# Mutating a minibinder against Lolium tubulin-folding cofactor A

The binder covers a helical surface of tubulin-folding cofactor A-like isoform X1 from Lolium, where stretches from the two ends of the sequence present hydrophobic side chains alongside basic ones. The target sequence may be just one domain of the protein.

Target: MATLRSLKIKTSTCMRVARELRSYEEVVGREAAKTAVMKNRGADLDDLKQQQENVLAESRMMVPDCHKRLDAAVADLKATLAELMR

Starting design, a 77-residue minibinder: MSDKEKVQAFIKALQKGDKEEIQRLINSADPFVAILLFIAYLVFQAKNTEDPEEKKELIKFFKDGPAYKLLEKVLNQ

Folding the sequences together gives this model.
């Protein structure tokens, strides 16, 4: 049985996952832009480049996982609200 | 329709008790819009509940977290 408390909790979960996804997407966008700039300038920054590529790769790995978690959380929230509105 | 317009339509559907339109908007919503619609539902409940404990809980939920600001940002864009 759906309750208002359950809806509040599920809404909070969705917002947290959406915020995480946005955060990873922002890192991906920022670090990809920095990598493109360095490549165009021919910078020889072996250590810095390695560090930035590691951050970008980690963030890219997290985006699909966050999408899956967000989709699941939103589907659960939609089902809960539909039950409340019956 | 923009995200703002979708939220406004949902609020109007809640006020009218138009269950078919409520369901249509929920079913067609992408995940971000869906979150906004659920926040709007909770605001509606906070305004309309006759249970003072429920009202206090909902007001606290909005004061302690980012939900109301997120909704307000979209509605004021």
């Amino acid at each position: 049985m759906a309750t208002l408390r359950s809806l509040k909790i599920k809404t909070s979960t969705c917002m947290r996952v959406a915020r995480e996804l946005r955060s990873y997407e922002e890192v991906v966008g920022r670090e990809a832009a920095k990598t493109a700039v360095m490549k165009n300038r021919g910078a020889d920054l072996d250590d810095l480049k390695q560090q930035q590529e590691n951050v970008l790769a980690e963030s890219r790995m997290m985006v699909p996982d966050c999408h899956k978690r967000l989709d699941a959380a939103v589907a659960d929230l939609k089902a809960t609200l539909a039950e409340l509105m019956r | 329709m923009s995200d703002k317009e979708k939220v406004q339509a949902f609020i109007k559907a809640l006020q009218k008790g138009d269950k078919e339109e409520i369901q249509r908007l929920i079913n067609s919503a992408d995940p971000f819009v869906a979150i906004l619609l659920f926040i709007a539902y909770l605001v509606f409940q906070a305004k309309n509940t006759e249970d003072p404990e429920e009202k206090k809980e909902l007001i606290k939920f909005f004061k302690d977290g980012p939900a109301y600001k997120l909704l307000e940002k979209v509605l004021n864009q």

The binder's helix 3 runs across this surface, with helices 2, 4 and 5 contributing around it. Every structure and effect described here comes from computation, not measurement. Each variant is built on the current lead, the best design so far, and compared with it. Mutations always refer to the binder.

## 1. L42Q

By the model's reckoning, the L42Q variant is a weaker binder than the starting design, which remains the current lead. Binder Leu42, in helix 3, packs against target Leu7. With glutamine there, the complex has no reliable pose, so new contacts cannot be described. A polar amide probably makes a poor partner for the target's leucine.

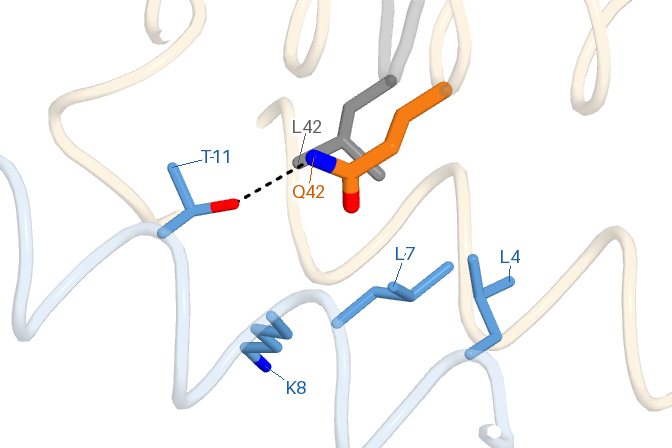
L42Q near target Leu4, Leu7, Lys8 and Thr11, with the old side chain gray, the new one orange and target residues blue. Only one of the repeated predictions is pictured each time, with dashes for its possible hydrogen bonds; the discussion ignores those that don't recur across predictions.

## 2. P31I

Against the current lead, the P31I variant loses on predicted affinity. Binder Pro31 sits at the start of helix 3, resting on target Leu70 and Val74, and the isoleucine variant cannot be placed with confidence. Both residues are nonpolar, so proline's compact shape, or its suitability for starting a helix, may be what matters.

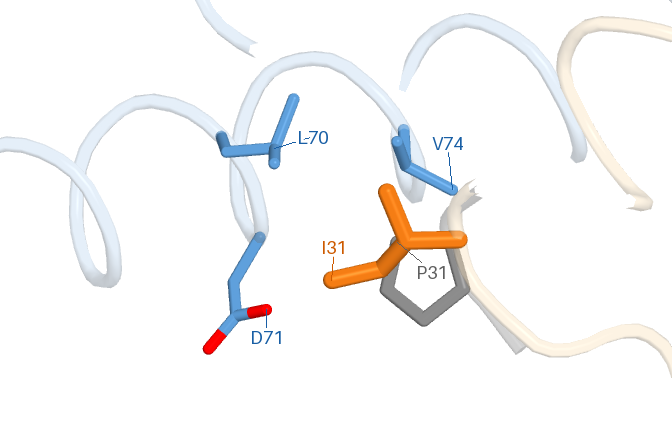
P31I with target Leu70, Asp71 and Val74.

## 3. F38N

For F38N, the prediction is a large setback. Binder Phe38, midway along helix 3, lies against target Leu77 and Leu81; the asparagine variant yields no dependable complex. A likely reason is that the amide would give up water in this greasy patch without finding hydrogen-bond partners in return.

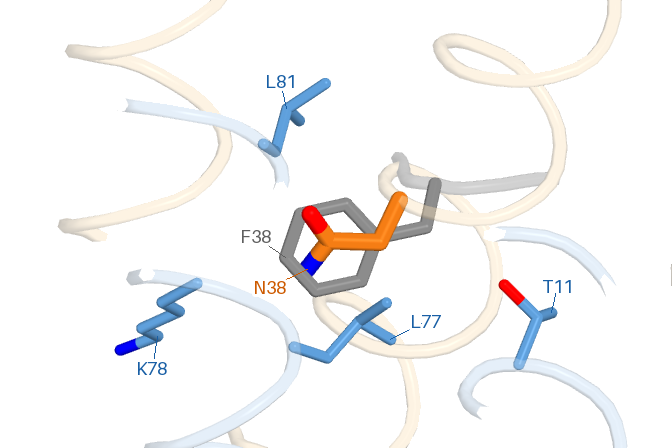
F38N, laid onto the earlier design's pose, with target Thr11, Leu77, Lys78 and Leu81.

## 4. K19Q and I35Y

Following K19Q and I35Y, the target is expected to be bound worse than by the current lead. Binder Lys19, in helix 2, only grazes target Met85 and Arg86, while binder Ile35, in helix 3, sits on target Cys14. The variant's pose is uncertain. Tyrosine may be too bulky beside that cysteine, but the two mutations cannot be judged separately.

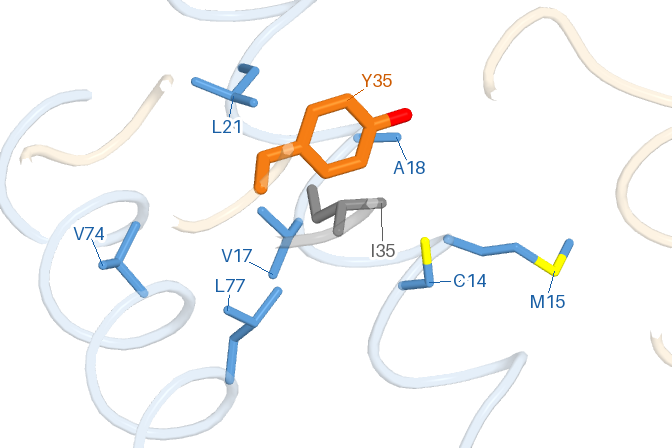
I35Y with target Cys14, Met15, Val17, Ala18, Leu21, Val74 and Leu77.

## 5. A34D

With A34D, computed affinity for the target worsens sharply. Binder Ala34, in helix 3, fits against target Lys78. Aspartate might seem a natural partner for lysine, yet no credible pose emerges. The alanine plausibly meets the lysine's hydrocarbon stem, where a carboxylate would be crowded and partly buried.

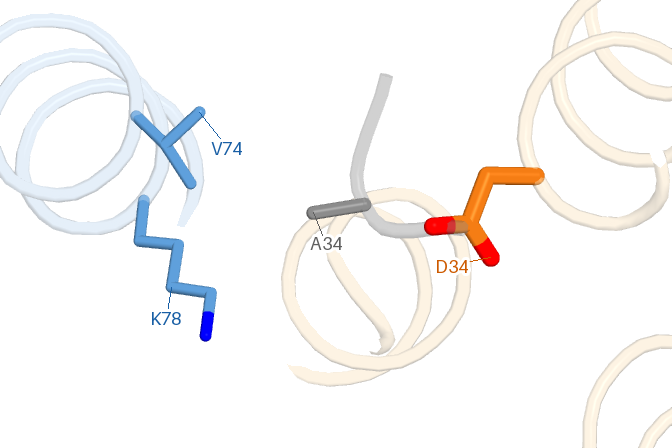
A34D, laid onto the earlier design's pose, with target Val74 and Lys78.

## 6. L70P

As for L70P, the binder is predicted to end up binding better, and this variant becomes the current lead. Binder position 70, in helix 5, touches target Met15 both as leucine and as proline.

The differences lie elsewhere. Binder Lys19 now packs against target Met85 and hydrogen-bonds to its backbone, and binder Gln23 reaches target Ala82. Binder Tyr41, Leu58 and Ala67 lose touch with target Met85, Leu4 and Met15, respectively. Proline often bends or breaks a helix, so it may be changing how the whole binder settles.

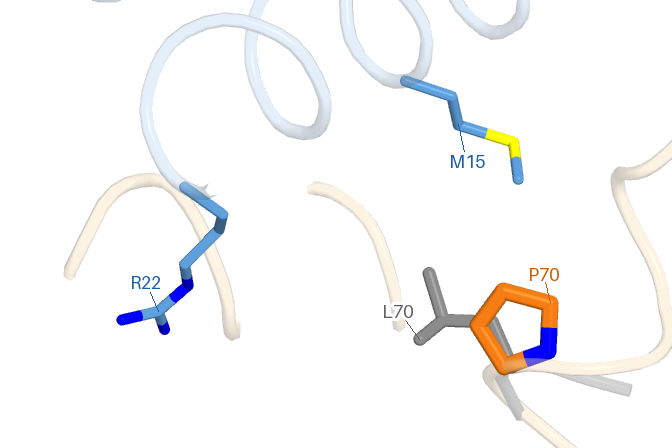
L70P with target Met15 and Arg22.

## 7. K60E and P66A

The model rates the variant carrying K60E and P66A a stronger binder than the current lead, so both mutations are carried forward. Binder position 60, in helix 4, makes no lasting target contact with either charge. In helix 5, binder Pro66 rests on target Met15, which the alanine only brushes.

Binder Glu57 gains packing against target Arg5, binder Leu58 shifts from target Lys8 to Leu4, and binder Gln23 leaves target Ala82. Added negative charge could suit this basic region, or removing a proline could relax helix 5; neither mutation can take the credit alone.

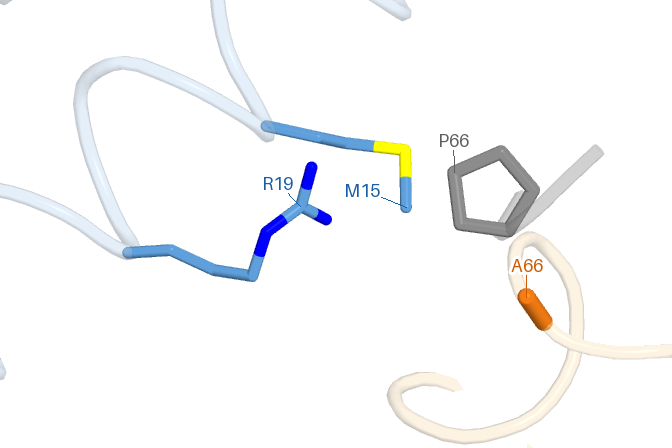
P66A with target Met15 and Arg19.

## 8. K19W and P31M

Set against the current lead, the variant with K19W and P31M loses heavily on modelled affinity. Binder Trp19 packs against target Leu81 and Met85 but lacks the lysine's hydrogen bond to the Met85 backbone. Binder Met31 keeps proline's partners, target Leu70 and Val74, and adds His67 and Asp71.

Among other shifts, binder Ile22, Ile26 and Gln45 lose packing on target Met85, Leu81 and Leu4, respectively. The larger side chains may reach farther at their neighbors' expense, though either mutation could be responsible.

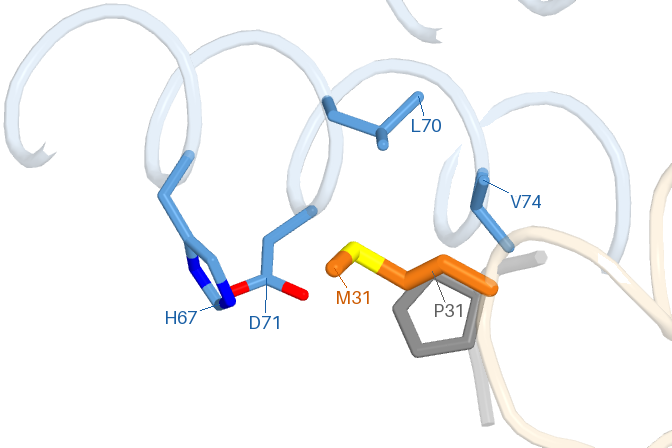
P31M with target His67, Leu70, Asp71 and Val74.

## 9. E57D

E57D comes out as a predicted improvement, and the variant takes over as the current lead. Binder position 57, in helix 4, forms salt bridges with target Arg5 and Lys8 both before and after, but its packing moves from Arg5 to Lys8.

Binder Leu58 also gains contact with target Lys8, binder Phe61 with target Ser12, and binder Pro70 with target Met15. Aspartate carries the same charge on a shorter arm, which may let helix 4 sit closer.

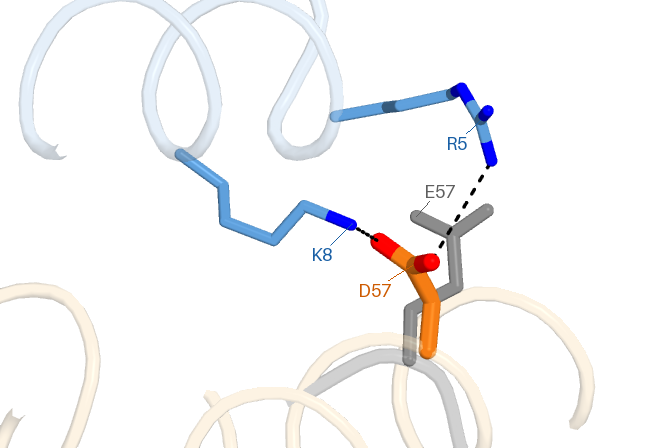
E57D with target Arg5 and Lys8.

## 10. F38A

After F38A, the target should be bound about as well as by the current lead, according to the model, and the mutation is not kept. Binder Phe38 touches target Leu7, Leu77, Lys78 and Leu81, whereas alanine retains only Leu77. Contacts around target Met85 rearrange, with binder Phe10 and Leu14 replacing Lys19 and Gln23 as packing partners, perhaps in compensation.

Taken with F38N, this suggests that polarity costs more here than lost bulk, although those variants come from different leads.

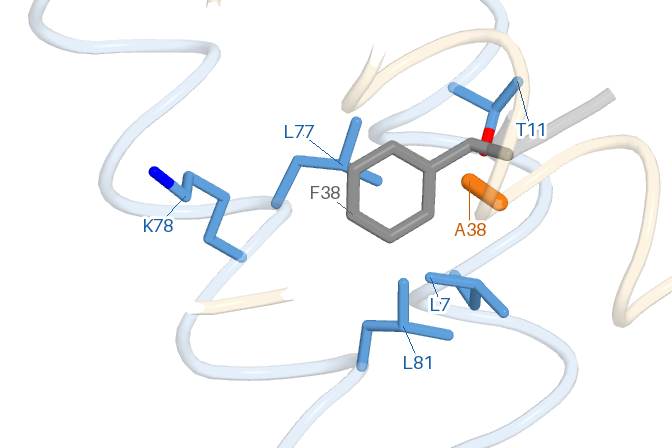
F38A with target Leu7, Thr11, Leu77, Lys78 and Leu81.

## 11. Y41T

Predicted affinity drops steeply with Y41T. Binder Tyr41, in helix 3, spans target Leu7 and Leu81, one from each end of the target sequence. Threonine hardly reaches either. The ring probably supplies a broad packing surface that a short side chain cannot replace, and threonine's branching is also less favorable in a helix.

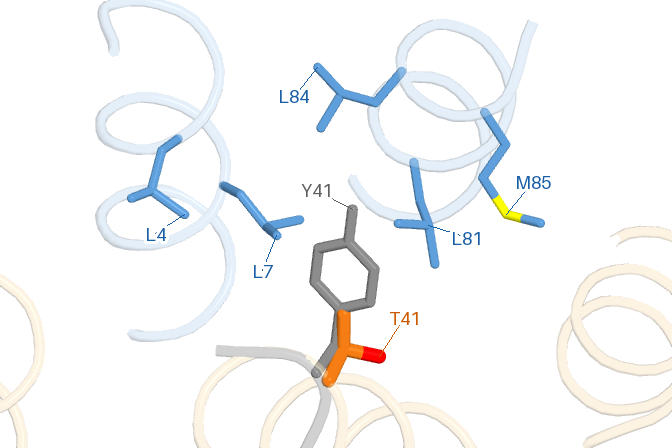
Y41T with target Leu4, Leu7, Leu81, Leu84 and Met85.

## 12. L42F

With L42F, the binder is expected to bind far worse. In the current lead, binder Leu42 lies against target Lys8 and Thr11. Phenylalanine keeps both and adds Leu4 and Leu7. However, binder Asp57 and Leu58 stop packing on target Lys8, and binder Phe61 leaves target Ser12. These are contacts that arrived with E57D, which suggests that the ring props helix 4 away from the target.

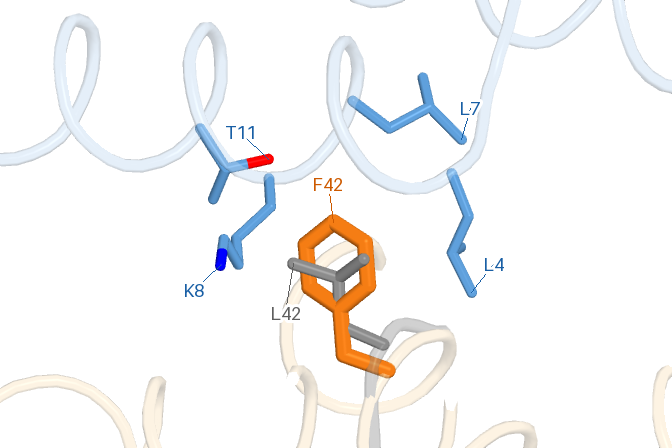
L42F with target Leu4, Leu7, Lys8 and Thr11.

## 13. L42Q and E54D

In the model, the variant combining L42Q and E54D is a much weaker binder than the current lead. Binder Gln42 trades leucine's packing on target Lys8 and Thr11 for contact with Leu7 and a hydrogen bond to Thr11. Binder position 54, in helix 4, touches target Leu4 as either acid.

Since L42Q alone also fares poorly in the starting design, it is the likelier cause, with the hydrogen bond perhaps failing to repay burial of the amide. E54D may contribute too.

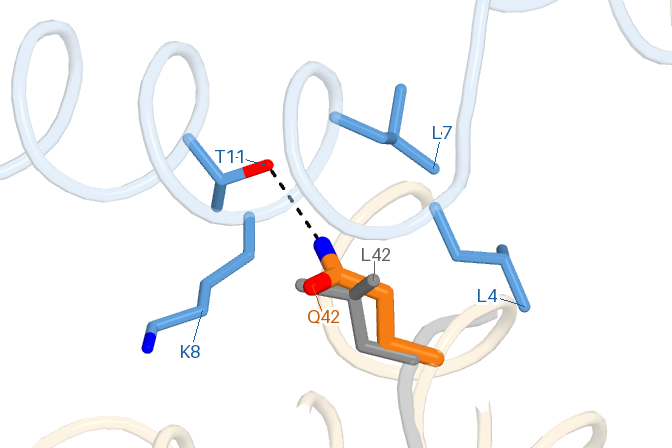
L42Q with target Leu4, Leu7, Lys8 and Thr11.

## 14. A66E

The A66E variant roughly ties with the current lead on computed affinity and is not adopted. Binder Ala66 only skims target Met15, and glutamate makes no persistent contact. Binder Ala29 gains a backbone hydrogen bond to target Lys78 without evident benefit. Position 66 seems peripheral enough to accept a charge.

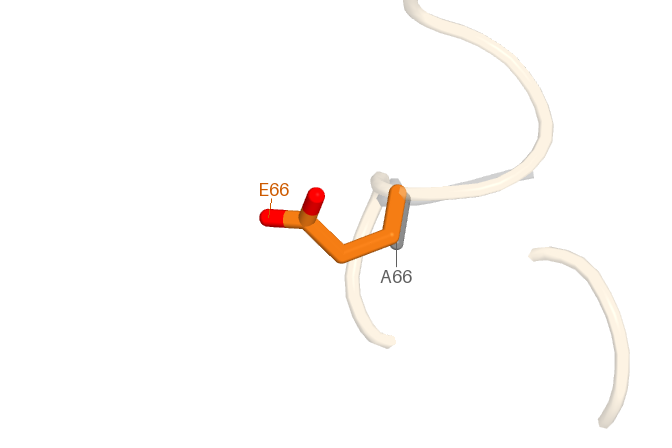
A66E, with no target residue close enough to be drawn.

## 15. I26L and Q45M

Together, I26L and Q45M amount to a predicted setback. In helix 2, binder Leu26 preserves isoleucine's backbone hydrogen bond to target Lys78 and its packing on Leu81, but no longer packs on Lys78. In helix 3, binder Met45 touches target Leu4 as glutamine does.

Binder Asp57 and Leu58 also lose packing on target Lys8, and binder Gln23 on target Met85. The fit appears to loosen at both ends, though which mutation causes this is unresolved.

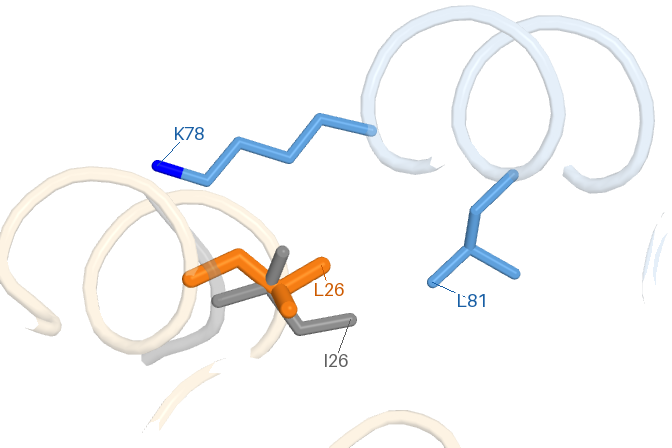
I26L with target Lys78 and Leu81.

## 16. F61T

Following F61T, the model expects the target to be bound far worse than by the current lead. Binder Phe61, in helix 4, covers target Lys8 and Ser12. Threonine still touches Lys8 and adds a hydrogen bond to it, but loses Ser12.

Binder Phe62 comes into contact with target Thr11 and Met15, while binder Ile26 loses its backbone hydrogen bond to target Lys78, and binder Glu54 and Asp57 lose packing. Such widespread change suggests that the ring helps set the binder's position.

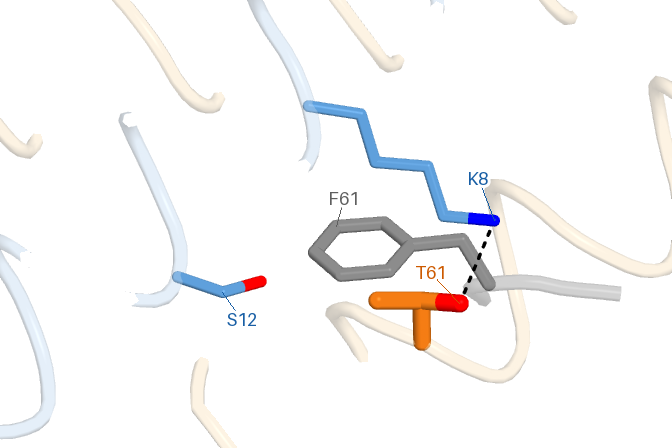
F61T with target Lys8 and Ser12.

## 17. E72Q

With E72Q, predicted affinity is essentially maintained, and the current lead stays. Binder position 72, in helix 5, has no regular contact with the target as glutamate or glutamine, and no other contacts change. Its charge apparently matters little.

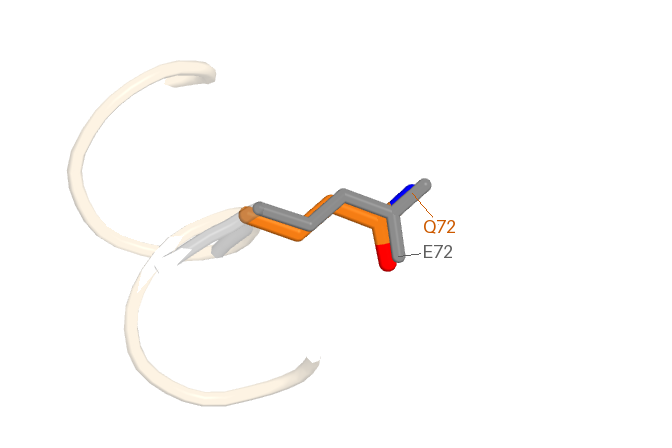
E72Q, with no target residue close enough to be drawn.

## 18. I26L and L42Q

As for I26L with L42Q, the binder ends up binding far worse in the prediction. Binder Leu26 again gives up packing on target Lys78 while keeping the backbone hydrogen bond. Binder Gln42 again touches target Leu7 and hydrogen-bonds to Thr11 in place of leucine's packing on Lys8 and Thr11. Binder Asp57 also loses packing on target Lys8.

Every variant containing Gln42 fares poorly, which points toward that residue, but the share owed to I26L is unknown.

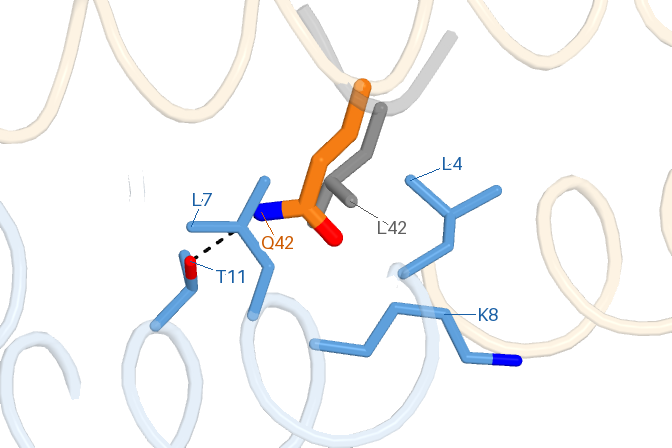
L42Q with target Leu4, Leu7, Lys8 and Thr11.

## The final design

The best design overall is variant 9, carrying E57D, K60E, P66A and L70P. It is predicted to bind far better than the starting design, with a confidently modelled interface.

Final sequence: MSDKEKVQAFIKALQKGDKEEIQRLINSADPFVAILLFIAYLVFQAKNTEDPEEKKDLIEFFKDGAAYKPLEKVLNQ

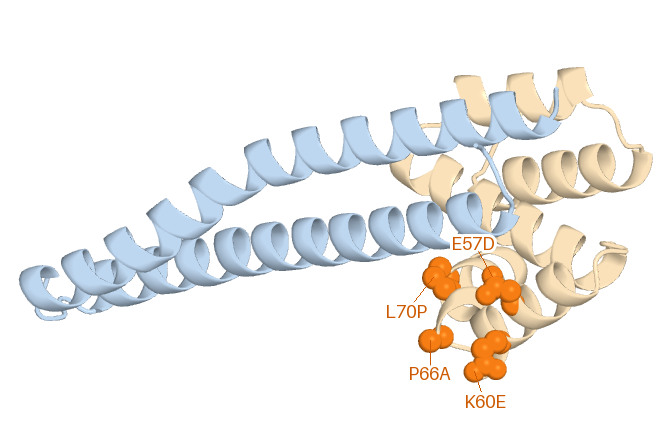
The final complex, with the target pale blue, the binder pale orange and side chains that differ from the start shown as orange spheres.

## What the target wants

The predictions favor a largely nonpolar helix 3 with closely matched side chains. On the binder, that means proline at 31 beside target Leu70, alanine rather than an acid at 34, an aromatic ring at 41 across target Leu7 and Leu81, and leucine at 42 against target Lys8 and Thr11. Position 38 appears to need nonpolar character more than size. Binder Phe32, Ile35 and Ile39 extend this surface, though none is tested alone.

On one flank, the predictions favor a short acid at binder position 57 for target Arg5 and Lys8, phenylalanine at 61 over target Lys8 and Ser12, and proline at 70 near target Met15. On the other, binder Lys19 and Ile26 hold target Met85 and Lys78 and are reasonable to keep, although they are only mutated in pairs with other positions. Binder positions 66 and 72 tolerate the substitutions tried in the later variants.

The changes to avoid, on these predictions, are polar side chains at binder positions 34, 38 and 42, extra bulk at 42, and threonine in place of the rings at 41 and 61. An added contact or hydrogen bond is a poor guide when the surrounding packing suffers.